Student: The target is the translation initiation factor 5A-like N-terminal domain-containing protein from Macrostomum lignano.

Target sequence: MASSRRSKAVHSEIKMETAADSADEGLRYDNVRCSELRVKGFVLIGGRPCKIVEMSSSKTGKHGSCKIHLVAIDVFTGKKRVTANTSSDVVQVPLVEKRECQLVRIVMNNDDDSRDPGQLLVAEKSGSTATVGLCPDKAAQLLEATRHCIRDDNEYPVIVTVMSAMGEEAAVAVRRARERGK

Starting minibinder: MSPEEMLRELEAAGVSPENIRLFRRYIEKAREGRIDREFLESLYEFILALARRGREGGSFVWIAFQ

Co-folded model of the target and the binder:
Amino acid sequence: MASSRRSKAVHSEIKMETAADSADEGLRYDNVRCSELRVKGFVLIGGRPCKIVEMSSSKTGKHGSCKIHLVAIDVFTGKKRVTANTSSDVVQVPLVEKRECQLVRIVMNNDDDSRDPGQLLVAEKSGSTATVGLCPDKAAQLLEATRHCIRDDNEYPVIVTVMSAMGEEAAVAVRRARERGK
Amino acid sequence: MSPEEMLRELEAAGVSPENIRLFRRYIEKAREGRIDREFLESLYEFILALARRGREGGSFVWIAFQ
């Protein structure tokens, strides 16, 4: 599913431009004013794509401007990040895309020193395969969801939602197909 | 349930030797704080459910990475 759809052509003329170099297509983002952010939206904090889970504002006291406090969760690491900006500050909103793939195999990590719990081998709609990671903070949840998807013996495929942003991707959801092809 | 009890349950359920070795390594990762206990528990339940239904192996494989 190509969610680049929000790039729909408004004024993207102000785009500016996802200002990553044109040679770096995986680093796409828009510049927006902090006042335009909303809970459940995305923002870059320290270059990391994060999903906003909490917003609050306060007066700065002297200037009438508004200070916006964000609490967000790194989409790929699950790490909590907090930041504060004025409402007029420009921040970056990453292009976040999702696609559905079919689960082929669950692969556990053989590196004893790694904190990565494991990976999923998935089949793309093209027929090729890809390997995507399990975010540490979602890994247990995804395994549990997968277990529930396969508990019945109807042999329907397991569908994995893969999220991509800023050159990274990971599995973020698992469901059972409603039909053998879907 | 202790990790050792989990391992005995997996062995009793007929889990393959390869997946038993994998689970032992994950027990050590959890003891060292590299993965959380919740993941270890979810992995245990997942493997056990597959084994009890005769499906262990089809959906659960590891790839060695050097």

Every structure and binding outcome discussed here is computed rather than measured.

For the first round, explain briefly how F60M+A64S in the binder changes binding.

Tutor: It boosts predicted binding and becomes the reference, the design that new substitutions build on and are compared with. A64 has no stable contact, whereas S64 hydrogen-bonds to target R105 and pairs its backbone with target I106 and M108. Binder Q66 extends that pairing, while loop position 60 only grazes the target either way. Joining the binder's strand to the target's probably helps, though neither substitution is tested alone.

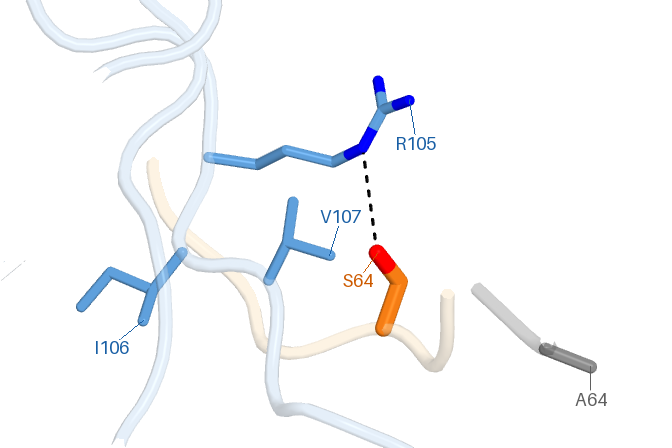
A64S beside target R105, I106 and V107, with the old side chain gray, the new one orange and target residues blue. These views use one predicted model apiece and draw its polar contacts as dashes; some don't hold up in repeat predictions, and the text doesn't count them.

Student: Might Y26M+F39M be expected to bind more poorly?

Tutor: Yes, far poorer binding is expected, with no reliable placement of the binder. In the reference, both rings rest against target M108 and P117, and Y26 also hydrogen-bonds to the target backbone. Methionine offers neither a ring nor a hydroxyl, which may explain the loss.

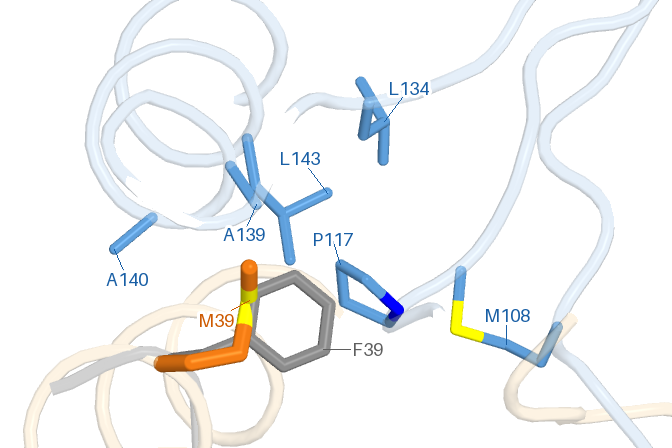
F39M among target M108, P117, A139, A140 and L143.

Student: Should I63K+S64A be considered a gain-of-binding variant?

Tutor: No, it is predicted to lose heavily. Binder position 63 gives up its contact with target M108, and positions 64 and 66 lose their backbone hydrogen bonds. The strand pairing apparently comes undone.

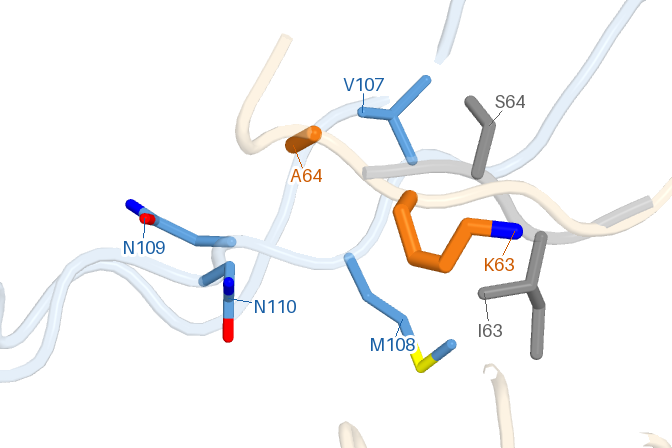
I63K+S64A near target V107, M108, N109 and N110.

Student: How does F46Q+Q66V change binding?

Tutor: It sharply erodes predicted binding, leaving no trustworthy complex. F46, on the binder's third helix, lies against target I106, L143, T146, R147 and I150, a largely greasy patch that probably suits glutamine poorly. Valine also cannot reproduce Q66's side-chain hydrogen bonding to target Q119.

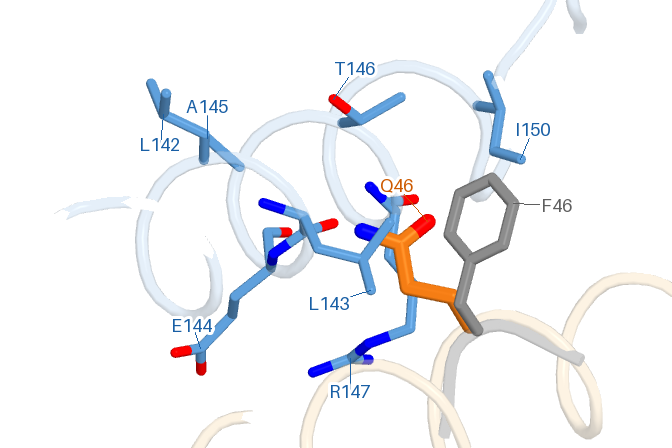
F46Q near target L143, T146, R147 and I150.

Student: Might R25A+M60L bind more poorly?

Tutor: Yes, poorer binding is expected. L60 finds target P157, but A25 loses arginine's hydrogen bonds to target N110 and its salt bridge to D112. Binder R34 also lets go of target D113. The looser hold on this acidic loop seems to outweigh the new contact.

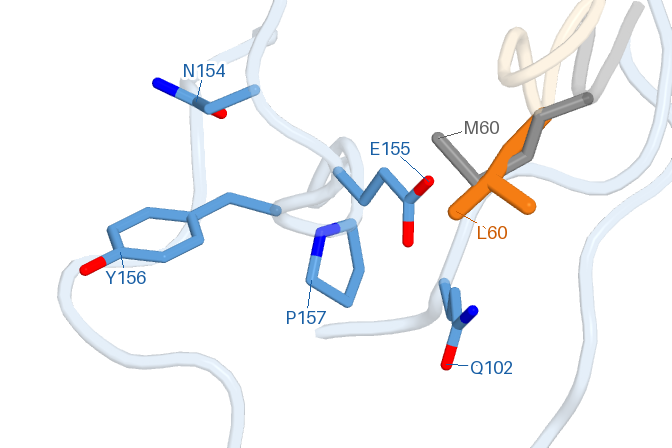
M60L near target Q102, Y156 and P157.

Student: Does S42L+R53D+S64F count as a gain?

Tutor: No, the predicted loss is large, and the binder's placement becomes uncertain. S42 sits against target A140 and L143, and S64 against the target strand, so bulky replacements may not fit. R53D also puts a negative charge near target D152.

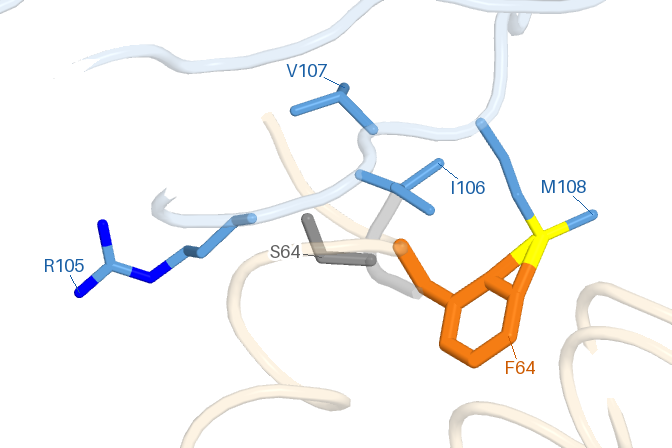
S64F beside target R105, I106, V107 and M108.

Student: What does S42A+F46H do to binding?

Tutor: It greatly weakens modelled binding, and no dependable complex emerges. Alanine lacks the hydroxyl that S42 offers to the backbone of target A140, and histidine brings a more polar ring toward target L143 and I150. Either could be responsible.

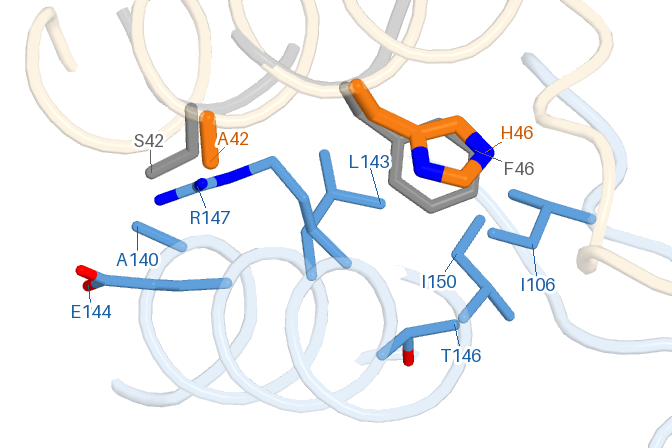
S42A+F46H near target I106, A140, L143, R147 and I150.

Student: Would you expect F39K+W62R+S64V to bind less well?

Tutor: Yes, far less well, with no convincing arrangement predicted. Lysine puts a charge into F39's hydrophobic site, arginine adds one near target R105, and valine branches where S64 meets the target strand. All are plausible causes.

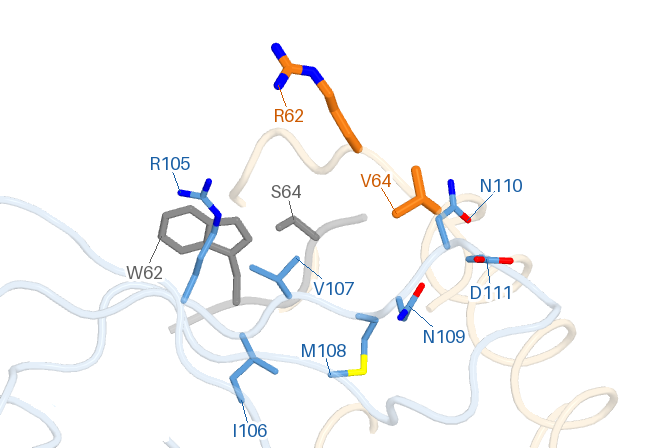
W62R+S64V along target residues R105 to D111.

Student: Is F46L+V61G a gain-of-binding variant?

Tutor: Yes, it gains predicted binding and becomes the reference. Of F46's target contacts, L46 keeps only R147, so packing there does not explain the gain. However, V61 only brushes target V104, whereas the backbones of G61 and binder S59 now hydrogen-bond to target R105, and binder W62 settles against V104. Glycine's flexibility may let this loop fit closer, though its effect is not isolated.

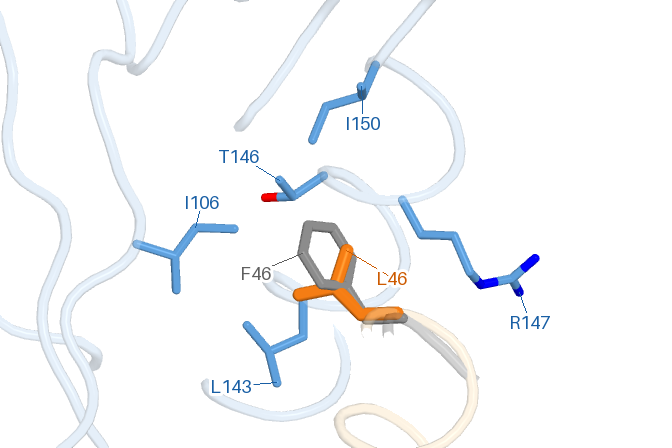
F46L facing target I106, L143, T146, R147 and I150.

Student: Describe how D36P+L46F+S64A changes binding.

Tutor: It erodes predicted binding. F46 recovers its broad contacts, A64 keeps the backbone pairing, and P36 hardly reaches the target. Yet binder F39 and L43 both leave target M108, and binder R34 loses its salt bridge to target D113. Extra packing in one place may cost fit elsewhere.

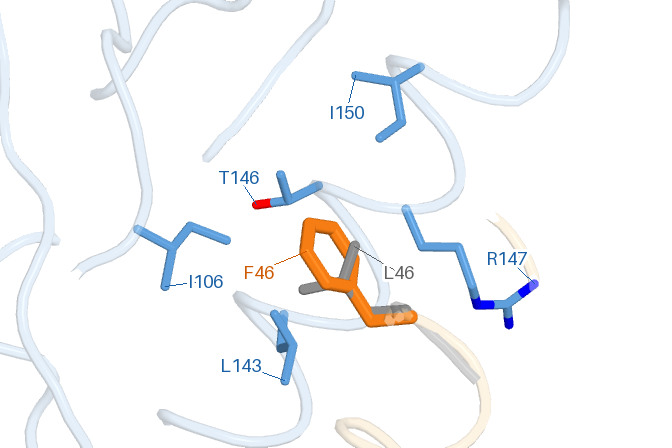
L46F facing target I106, L143, T146, R147 and I150.

Student: Might E38D+S42T bind more poorly?

Tutor: Yes, that is the prediction. The shorter D38 scarcely reaches target A140, and T42 trades its packing and hydrogen bond there for contact with target E144. Binder A49 and L50 lose target R147 and I150, suggesting that even conservative substitutions can disturb how this helix sits.

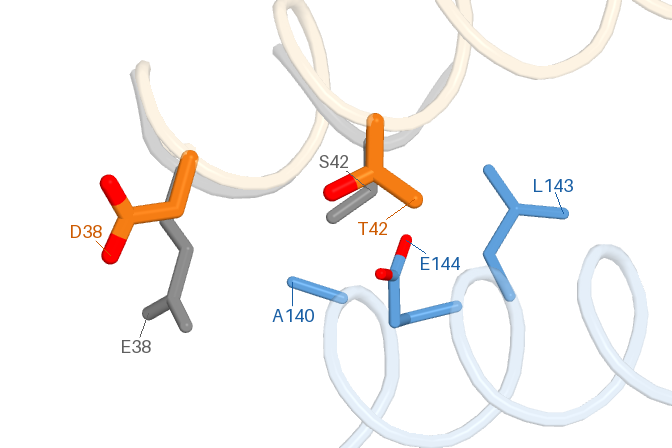
E38D+S42T beside target A140, L143 and E144.

Student: Should L46Q+S59E be considered a gain?

Tutor: No, computed binding falls steeply, with no reliable complex. Glutamine again puts a polar group by the target's hydrophobic patch. Glutamate may also disturb the loop where S59's backbone bonds to target R105.

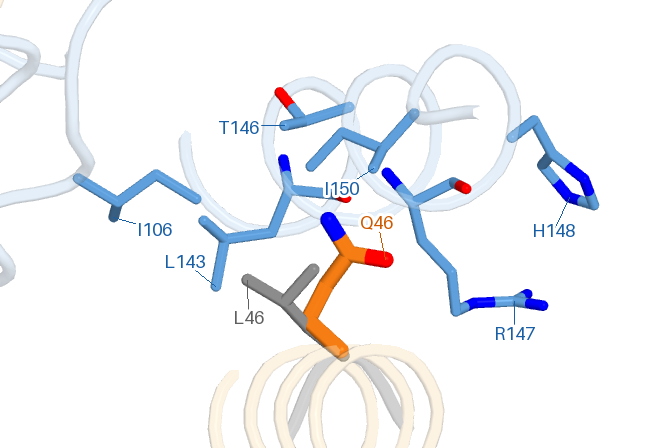
L46Q near target I106, L143, R147 and I150.

Student: How does L22M+R53I+F65Y affect binding?

Tutor: It boosts predicted binding, and all three substitutions enter the reference. F65 touches only target N110, while Y65 lies across M108, N109 and N110. M22 keeps leucine's contact with target M108, and I53 stays against target D152 without arginine's salt bridge. Tyrosine's wider contact may compensate for that loss and for the lost bridge from binder R34 to target D113, but the credit cannot be assigned.

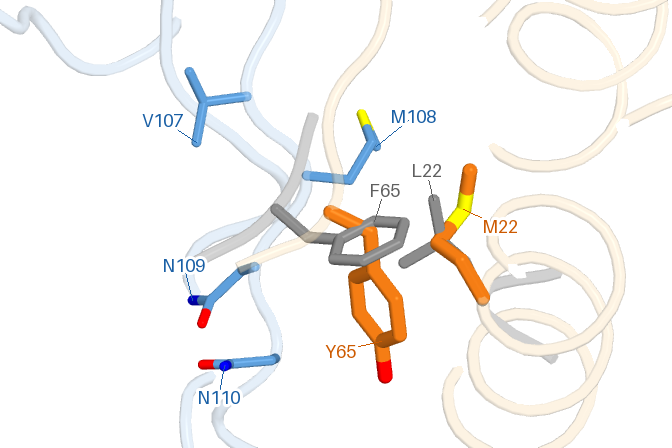
L22M+F65Y beside target V107, M108, N109 and N110.

Student: Would R25K+R34W+F39L be expected to bind more poorly?

Tutor: No, predicted binding is similar. K25 keeps the salt bridge to target D112 and adds hydrogen bonds to N110. W34 swaps a hydrogen bond for packing along target D113 to R115, while L39 loses target M108, L134 and L143. Gains and losses may cancel, and the reference stays.

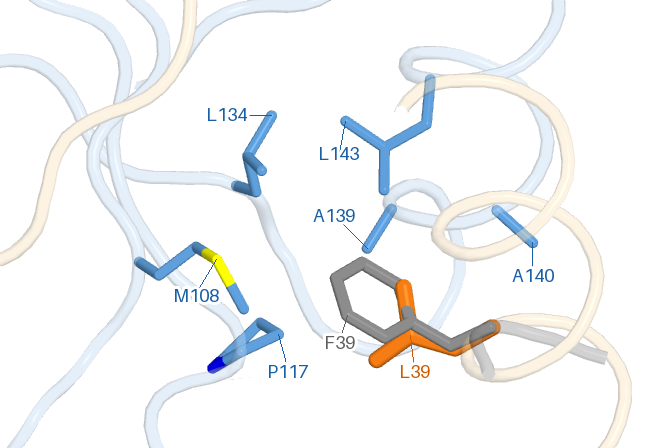
F39L among target M108, P117, L134, A139, A140 and L143.

Student: Does M22E+S59Q+Y65W qualify as a gain?

Tutor: No, it is predicted to be neutral and is not kept. E22 loses target M108, W65 holds only M108, and position 59 remains peripheral. Binder Y26 and K29 add contacts with the target loop from N109 to D112, perhaps making up the difference.

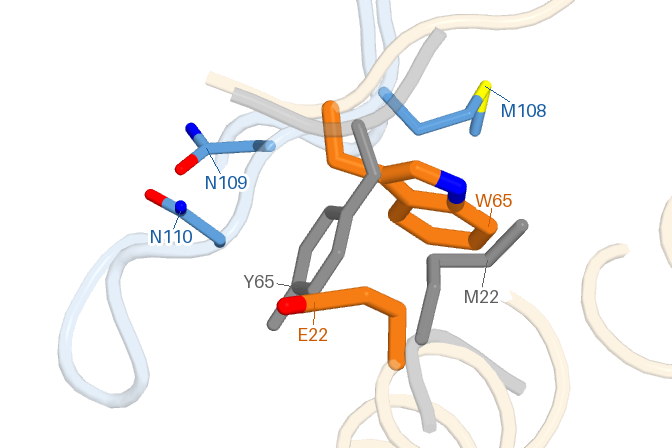
M22E+Y65W beside target M108, N109 and N110.

Student: Explain briefly what F39M+L43K does to binding.

Tutor: It severely erodes predicted binding, leaving the placement unresolved. F39 and L43 both cover target M108 and L143. Burying lysine there is probably costly, and losing the ring may add to the damage.

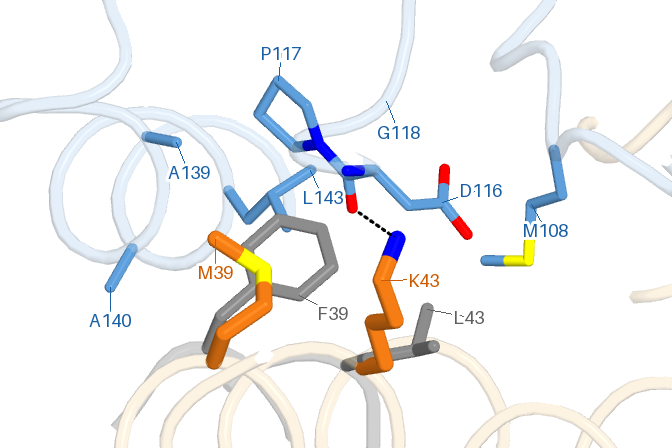
F39M+L43K near target M108, P117, A139, A140 and L143.

Student: Might L46F+S64V bind more weakly?

Tutor: Yes, much weaker binding is expected, with no credible complex. Earlier designs dock with F46, so suspicion falls on valine crowding the spot where S64 pairs with target I106 and M108. That remains an inference.

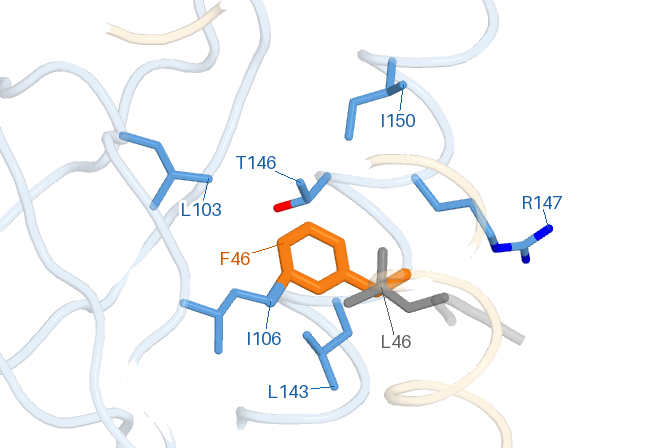
L46F near target L103, I106, L143, R147 and I150.

Student: Should S59H+W62Y be considered a gain-of-binding variant?

Tutor: No, modelled binding is about the same, so the reference stands. Y62 loses target I150 but retains L103, V104 and the backbone pairing with I106, while H59's backbone bonds to target R105. A smaller aromatic ring seems adequate here.

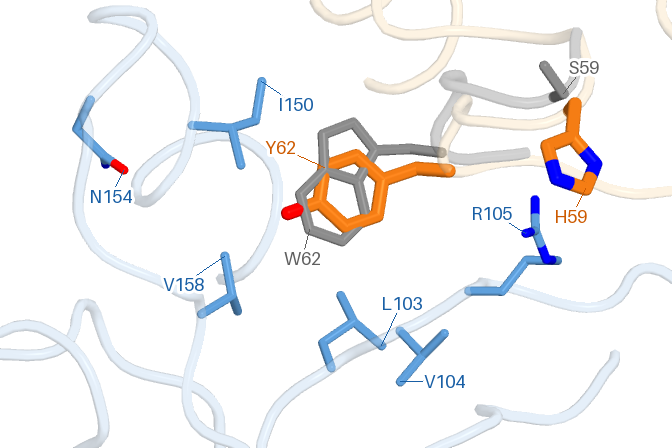
S59H+W62Y near target L103, V104, R105 and I150.

Student: Which design is best overall?

Tutor: The one carrying L22M+F46L+R53I+F60M+V61G+A64S+F65Y. It is predicted to bind far better than the start, with a confidently modelled interface.

Final sequence: MSPEEMLRELEAAGVSPENIRMFRRYIEKAREGRIDREFLESLYELILALARIGREGGSMGWISYQ

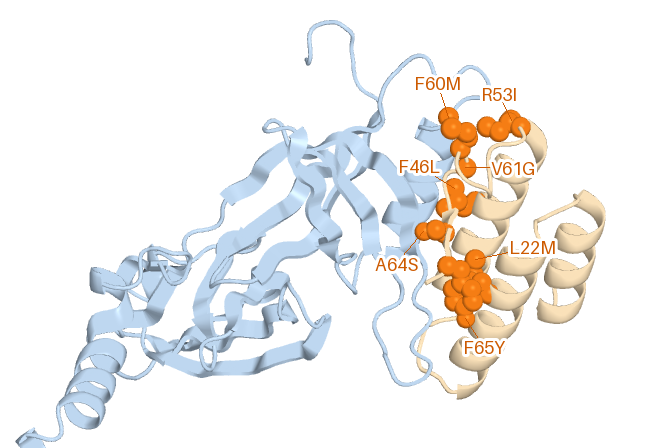
The whole final complex, with the target pale blue, the binder pale orange and side chains that differ from the start as orange spheres.

Student: What does this target want from a binder?

Tutor: The predictions favor a binder strand that pairs with target I106 and M108 through the backbones of positions 62, 64 and 66. They prefer glycine at 61, aromatic residues at 62 and 65, isoleucine at 63 and a small residue, ideally serine, at 64.

They also favor hydrophobic cover for target M108, P117 and L143 from binder Y26, F39 and L43, with a small serine at 42 and leucine at 46 against the target helix. Arginine or lysine at binder position 25 suits target D112, while positions 22 and 59 appear more tolerant.

Since every round combines substitutions, these preferences are inferences. With that caution, the predictions argue against lysine at binder positions 39, 43 or 63, polar residues at 46, larger side chains at 42, and branched or bulky ones at 64.